Designing a minibinder against UPF0102 protein DEFDS_0180

A leucine on a β-strand of the bacterial UPF0102 protein DEFDS_0180 gives this site its character: it offers a partner both a backbone to pair with and a hydrophobic side chain to cover. The partner here is a 64-residue minibinder. All structures and outcomes below are computed, so a verdict describes the quality of a predicted interface and has not been tested by experiment.

Target sequence: MFNLGKIGENKASKFLQQKGYQIIEKNFKSKFGEIDIIAKKDNLIVFVEVKTRSSKNFGSGFESVDSRKIEKIIKTANYFISVKNLHDNLLRFDVISIDQGKITHIENAFTL

Starting binder: MPRAAIVTARDKRGNAFIFIFPEKDGKLSPEAEAKLERFLAKFPDLSGQKIALLNEDGSLRRIR

Here is the predicted structure of the unmutated complex.
Amino acid sequence: MFNLGKIGENKASKFLQQKGYQIIEKNFKSKFGEIDIIAKKDNLIVFVEVKTRSSKNFGSGFESVDSRKIEKIIKTANYFISVKNLHDNLLRFDVISIDQGKITHIENAFTL
Amino acid sequence: MPRAAIVTARDKRGNAFIFIFPEKDGKLSPEAEAKLERFLAKFPDLSGQKIALLNEDGSLRRIR
Repeated sequence: MFNLGKIGENKASKFLQQKGYQIIEKNFKSKFGEIDIIAKKDNLIVFVEVKTRSSKNFGSGFESVDSRKIEKIIKTANYFISVKNLHDNLLRFDVISIDQGKITHIENAFTL
Repeated sequence: MPRAAIVTARDKRGNAFIFIFPEKDGKLSPEAEAKLERFLAKFPDLSGQKIALLNEDGSLRRIR
């Protein structure tokens, strides 16, 4: 209950399920990095970063994912696909932002 | 780190998608090229492919 990040991840998971995604992994960690939610819909696998914001922080929206984090996510996604043998899928990287209960889903939030 | 060829492509709206292919030789083999073409044929709206190789040390090198 007092873990705001966990509450946000649960809300994001339910949001994705309502959009027709199957949640296939949560909090996937590797020595290369971590991914908050991994979801699948048809031939598409989506790697989701969940951000929970306070009302005091109005940070910039577009540049919130730096190149070092993108590399860590790509490496972790590569590892996940390899160990699960899921190479025959399209992949997409999204952000779900939760700000005072408001959910914003940013599809294709970053790529190489 | 598993070696991979990481391919990005875009649909007509500019939405970016990624494919990951395993690689063994630090280059895109003729077999991987053929698999990529067959895979993209399933998604005819995707174009503008860019390819990077992911090495065992985690480095990325754009090749196309």

That leucine is target Leu91, and in the starting model its backbone hydrogen-bonds to that of Ile18, in the binder's second strand. The binder's N-terminal loop lies against a target helix bearing Lys75, Asn78 and Ser82, while its first strand meets Leu112 at the target's C-terminus. Each step modifies the best design so far, called the incumbent, and is judged against it. Substitutions are always in the binder.

Step 1. Ala9Leu/Ile18Met changes a first-strand alanine with no lasting target contact, along with the isoleucine that touches target Leu91, Phe93 and Thr111. The calculation favors the pair, which becomes the incumbent. Met18 keeps the backbone bond to Leu91 and rests against target Phe93 and Leu112, while Leu9 stays off the interface. Flexible methionine may fit this hydrophobic patch better than branched isoleucine, or Leu9 may help the binder's own fold; the effects cannot be separated.

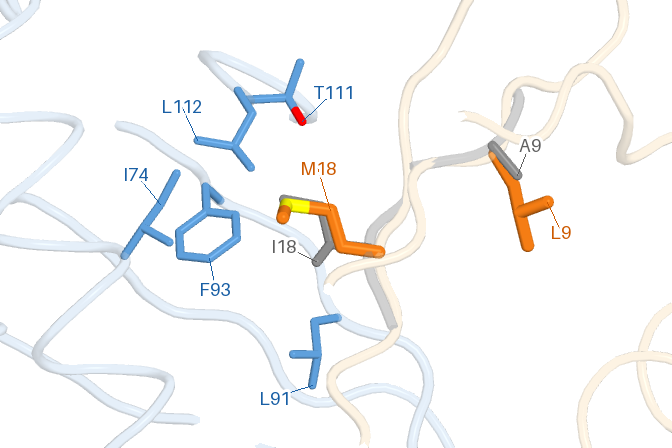
Ile18Met and Ala9Leu with target Ile74, Leu91, Phe93, Thr111 and Leu112, showing old side chains in gray, new ones in orange and target residues in blue. These views use one predicted model apiece and draw its polar contacts as dashes; the text goes by what most predictions agree on, which may be fewer bonds.

Step 2. Ile6Trp/Phe39Ile replaces a first-strand residue touching target Leu112 and a helix residue touching target Leu90. This variant is disfavored. Trp6 spreads over target Ile74, Asn78, Leu91, Phe93 and Leu112 and hydrogen-bonds to Asn78, but Ile39 loses steady contact, and binder Phe17 leaves target Arg92. Either substitution could be responsible, and the broader footprint at position 6 is not enough to give a better design.

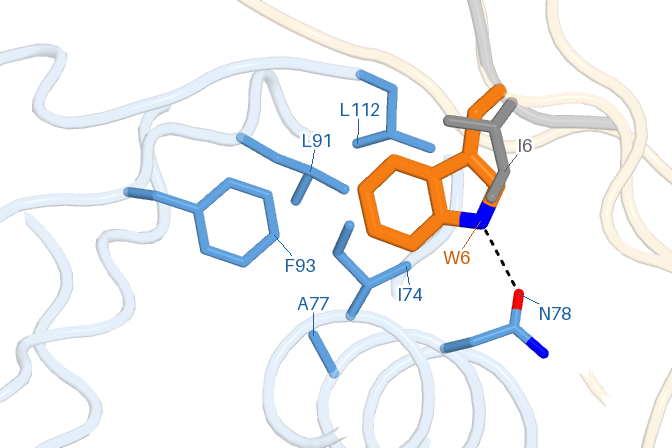
Ile6Trp among target Ile74, Asn78, Leu91, Phe93 and Leu112.

Step 3. Leu54Tyr/Gly58Gln alters two residues facing the target helix: Leu54, in the third strand, leans on Asn78, and Gly58, in the fourth, grazes Lys75. The calculation strongly disfavors the result. It cannot place the binder reliably, so there are no new contacts to interpret. Both side chains grow, which makes crowding against the helix a reasonable guess.

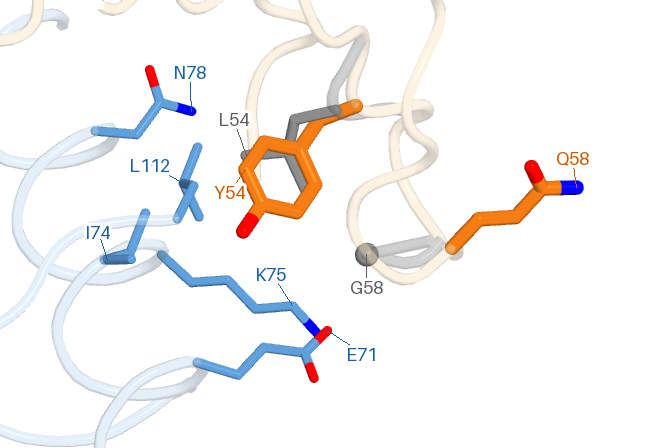
Leu54Tyr/Gly58Gln with target Glu71, Ile74, Lys75 and Asn78.

Step 4. Ala4Ile enlarges a first-strand residue that only brushes target Asn78. It is strongly disfavored. Ile4 makes fuller contact with Asn78, but binder Pro2 loses its backbone hydrogen bond to that residue and its contacts with target Tyr79 and Ser82. The branched side chain probably takes up room that the N-terminal loop needs in order to sit on the helix.

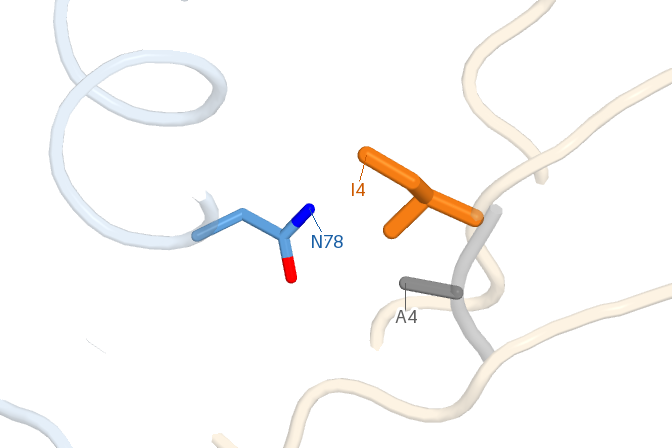
Ala4Ile beside target Asn78.

Step 5. Leu54Tyr now comes alone, replacing the leucine that rests on target Asn78. The calculation disfavors it by a wide margin, and no dependable binding arrangement emerges. Tyrosine is thus sufficient for a setback like that of step 3, perhaps because its long, rigid ring does not fit beside the helix. The effect of Gly58Gln remains unknown.

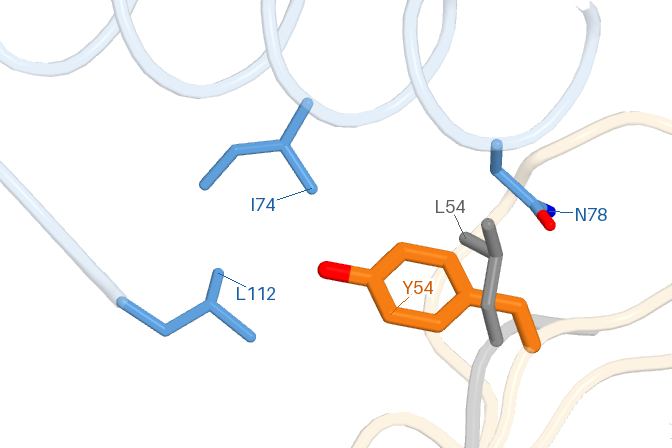
Leu54Tyr with target Ile74, Asn78 and Leu112.

Step 6. Leu54Ala trims the same neighbor of target Asn78 to a methyl group. It is disfavored, though less severely than tyrosine. Ala54 scarcely reaches Asn78, and binder Pro2 loses target Tyr79, although binder Met1 picks up Asn78. Taken together, the variants suggest a space that suits a medium side chain, with alanine underfilling it and tyrosine overfilling it.

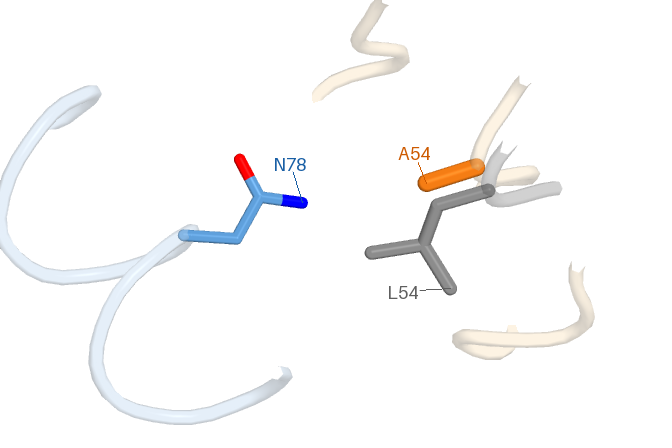
Leu54Ala next to target Asn78.

Step 7. Gly58Ser adds a small polar side chain where glycine skims target Lys75. The calculation disfavors it. Ser58 touches Lys75 and forms a backbone hydrogen bond to it, while binder Phe19 loses target Leu90. The local contacts do not explain the result. One possibility is that the binder needs a backbone shape here that glycine adopts more easily.

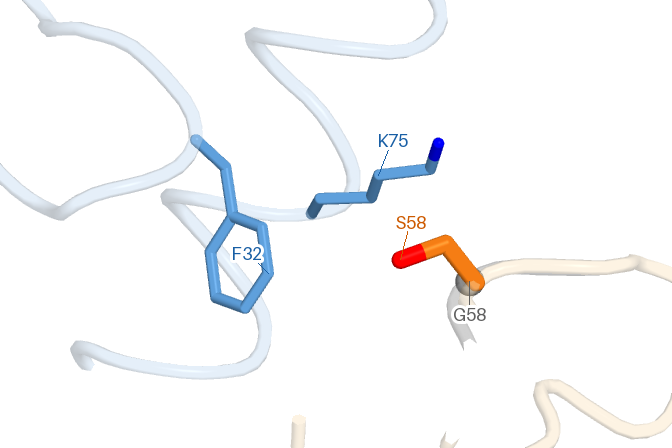
Gly58Ser with target Phe32 and Lys75.

Step 8. Phe17Glu/Phe19Val exchanges the second-strand rings flanking Met18, of which Phe17 covers target Leu90 and Arg92, and Phe19 target Asn89 and Leu90. The pair is heavily disfavored, leaving the binder's position uncertain. Glutamate could in principle form a salt bridge with Arg92, but stripping the hydrophobic cover from Leu90 likely costs more. Neither substitution is tested alone.

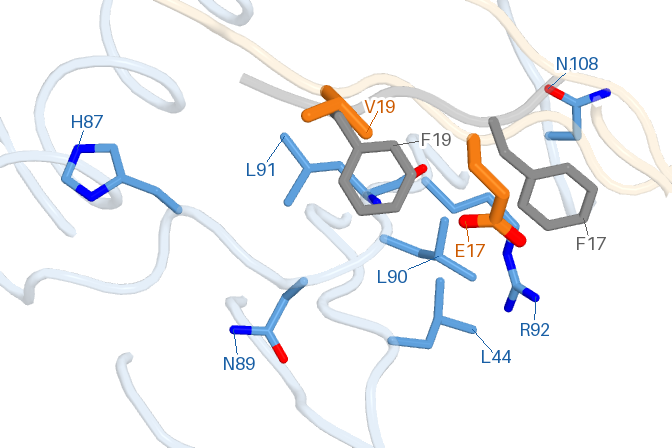
Phe17Glu/Phe19Val with target Leu44, Asn89, Leu90, Leu91 and Arg92.

Step 9. Pro2Thr changes the loop residue whose backbone hydrogen-bonds to target Asn78 and whose ring lies against target Tyr79 and Ser82. The calculation strongly disfavors this substitution. Thr2 keeps no persistent contact with the target. Proline restricts the backbone and supplies a compact nonpolar surface, and both properties plausibly help hold a chain end in place.

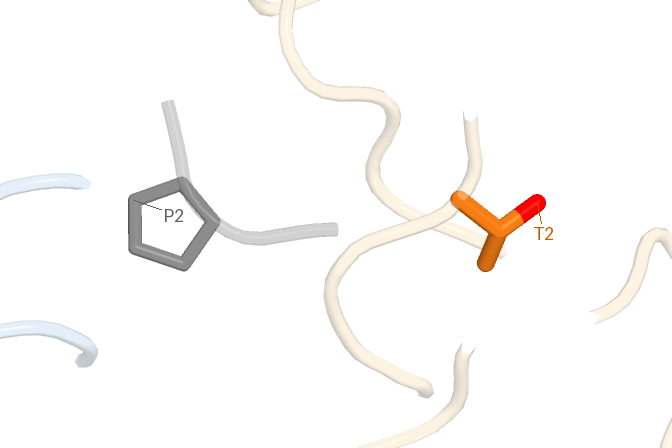
Pro2Thr with the old binder laid onto the new pose and no target residue near enough to draw.

Step 10. Pro2Glu/Gly58Tyr replaces that proline, seated on target Asn78, Tyr79 and Ser82, together with the glycine near target Lys75. The combination is strongly disfavored, and the modelled complex is too uncertain to read. Since other substitutions at each position are disfavored singly, both may contribute here.

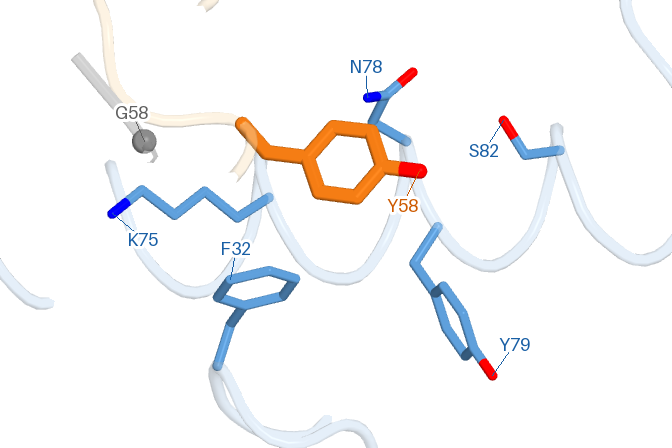
Gly58Tyr with target Phe32, Lys75, Asn78, Tyr79 and Ser82.

Step 11. Thr8Gln/Ile20Tyr changes a first-strand threonine that just reaches target Thr111 and a second-strand isoleucine that bridges target Asn78 and Leu91. The calculation disfavors it sharply. Gln8 contacts target Thr111 and Leu112, hydrogen-bonding to the latter's backbone, while Tyr20 meets target Lys75 and hydrogen-bonds to Glu71. The whole binder shifts, however: Met1 leaves target Phe32 and Lys75, and Pro2 loses its bond to Asn78. The new polar contacts seem to be poor compensation for unseating the N-terminus.

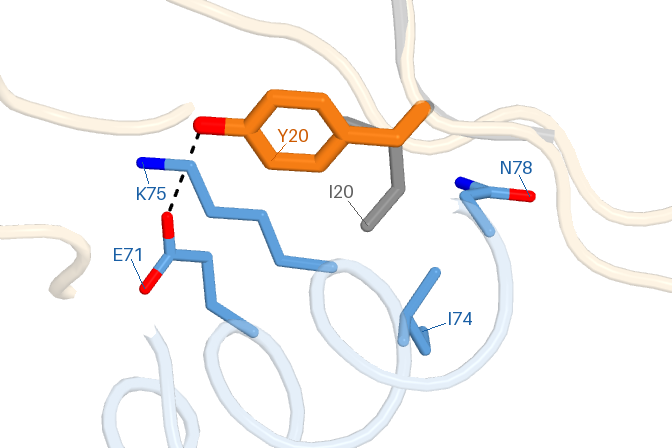
Ile20Tyr with target Glu71, Ile74, Lys75 and Asn78, the old binder laid onto the new pose.

Step 12. Pro2Tyr/Ala4Gln enlarges two neighbors of target Asn78, the proline also being in contact with Tyr79 and Ser82. This pair is heavily disfavored and yields no trustworthy placement. It may combine the problems suggested by steps 4 and 9, crowding at position 4 and a looser loop at position 2.

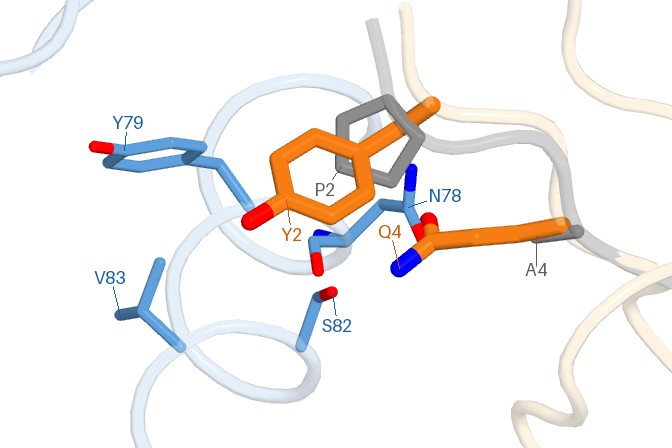
Pro2Tyr/Ala4Gln laid onto the earlier design's pose, with target Asn78, Tyr79, Ser82 and Val83.

Step 13. Ala16Pro falls early in the second strand, where alanine touches target Thr111. The calculation favors it, and it joins Ala9Leu/Ile18Met in the incumbent. Pro16 keeps Thr111, lies against target Asn108 and regains a backbone hydrogen bond to Asn108 seen in the starting design. Elsewhere, binder Thr8, Phe43 and Leu60 gain contact with target Thr111, Leu90 and Glu71 respectively, while Phe19 loses Leu90. Proline often disrupts strands because it lacks an amide hydrogen, but here it may hold the backbone in a shape that suits the target's C-terminal loop.

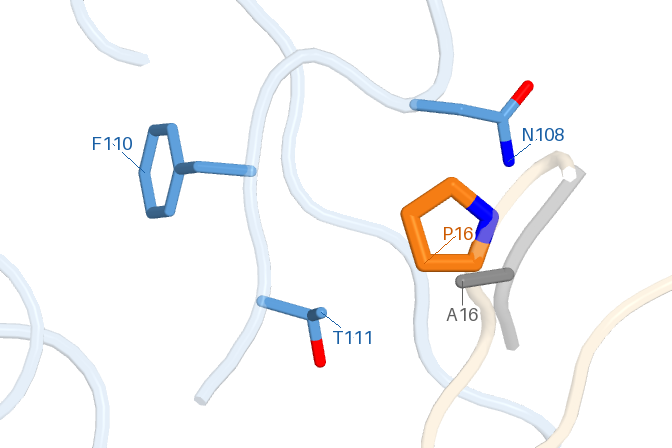
Ala16Pro with target Asn108, Phe110 and Thr111.

Step 14. Ala4Ile/Ile20Phe revisits the alanine lightly touching target Asn78 and the isoleucine between target Asn78 and Leu91. Against the new incumbent, it is strongly disfavored. Ile4 meets target Lys75 and Asn78, and Phe20 adds target Ile74, Ala77 and Phe93 to the old contacts. Yet Pro2 loses its hold on the helix just as in step 4, so Ala4Ile could account for the result without any fault in Phe20.

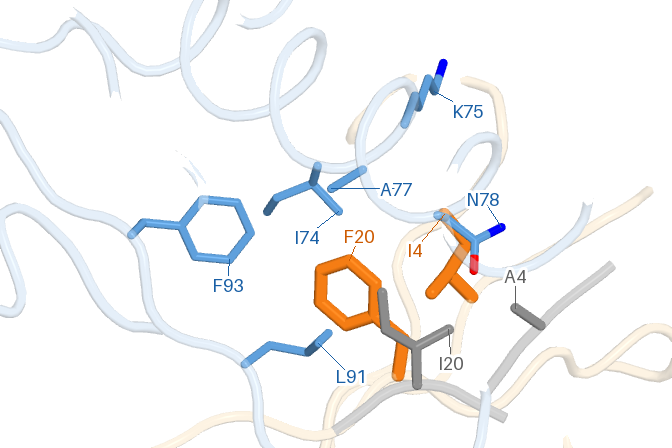
Ala4Ile/Ile20Phe with target Ile74, Lys75, Ala77, Asn78, Leu91 and Phe93.

Step 15. Pro2Leu puts a larger hydrophobic residue in place of the proline that bonds to target Asn78 and touches Tyr79 and Ser82. The calculation disfavors it by a large margin. Leu2 retains the backbone hydrogen bond but lacks the other contacts. That bond and a nonpolar side chain are apparently insufficient, which points again to proline's shape and rigidity.

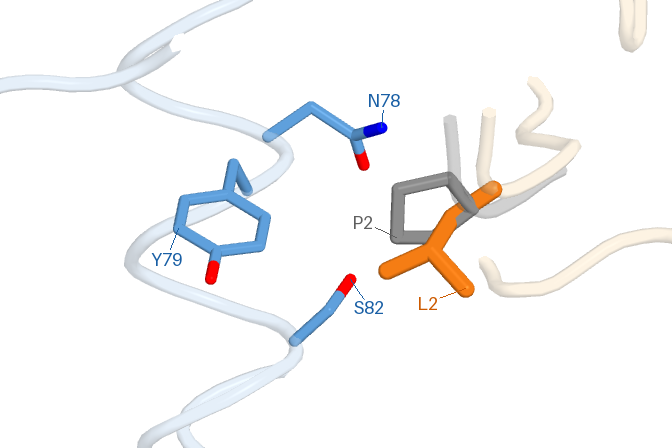
Pro2Leu with target Asn78, Tyr79 and Ser82.

Step 16. Glu56Pro changes a loop residue that has no regular contact with the target. The calculation is essentially indifferent, and the incumbent stays. Pro56 also remains clear of the target, suggesting that neither the charge nor the flexibility of this position matters much to the interface.

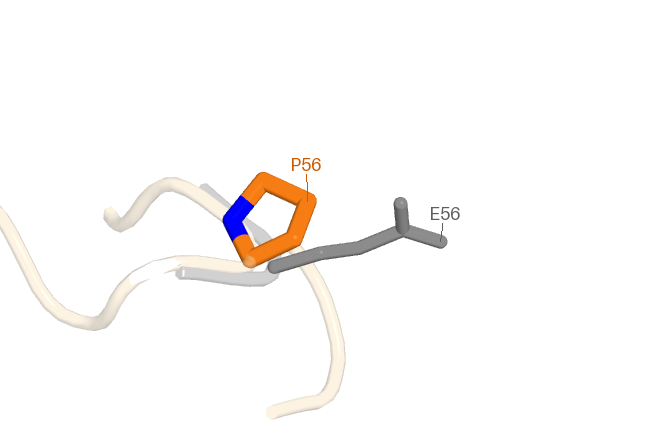
Glu56Pro, with no target residue close enough to show.

Step 17. Met18Val/Ile20Phe replaces the methionine that pairs with target Leu91 and touches Ile74, Leu91 and Phe93, plus the isoleucine against target Asn78 and Leu91. The variant is strongly disfavored, with no credible docked structure. Valine may be too short for the hydrophobic patch, or phenylalanine too bulky beside it. Every aromatic tried at position 20 comes with a second substitution, so the case against them is circumstantial.

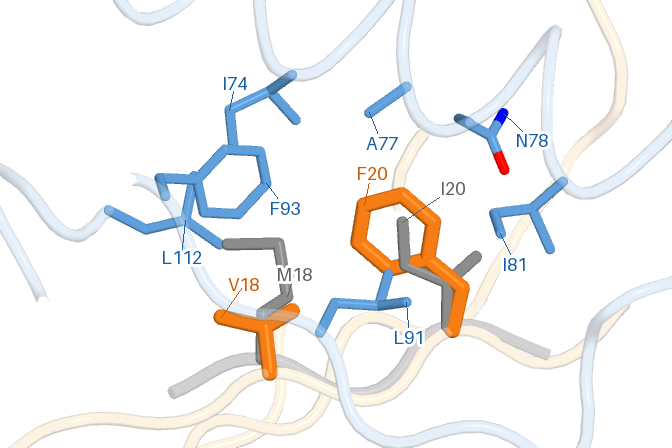
Met18Val/Ile20Phe with target Ile74, Asn78, Ile81, Leu91 and Phe93.

The best design overall is the incumbent from step 13, Ala9Leu/Ala16Pro/Ile18Met. The calculation strongly favors it over the start and predicts its interface with confidence.

Final binder: MPRAAIVTLRDKRGNPFMFIFPEKDGKLSPEAEAKLERFLAKFPDLSGQKIALLNEDGSLRRIR

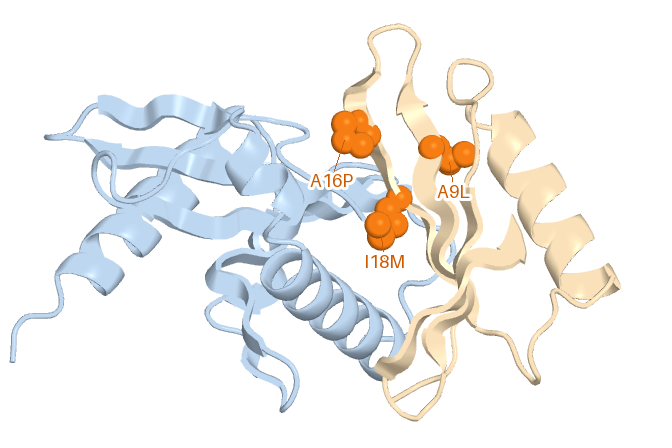
The final complex, with the target in pale blue, the binder in pale orange and the side chains that differ from the start as orange spheres.

For this target, the predictions favor a binder strand that pairs with the backbone of Leu91 and covers the surrounding hydrophobic surface. In the best model, binder Met18 reaches target Ile74, Leu91 and Phe93, with aliphatic Ile20 alongside, while binder Phe17, Phe39, Phe43 and Leu46 surround target Leu90. Proline is preferred at binder position 16, against target Asn108 and Thr111. Met18 is supported only in company with Leu9.

Along the target helix, the predictions favor a close fit around Asn78: proline at binder position 2, a small residue at 4, a medium aliphatic one at 54 and glycine at 58. They argue against adding bulk at 4 or 54 and, less directly, against aromatics at 20 or removing the rings at 17 and 19 together. Above all, they disfavor gaining local contacts at the price of lifting binder Pro2 off the helix.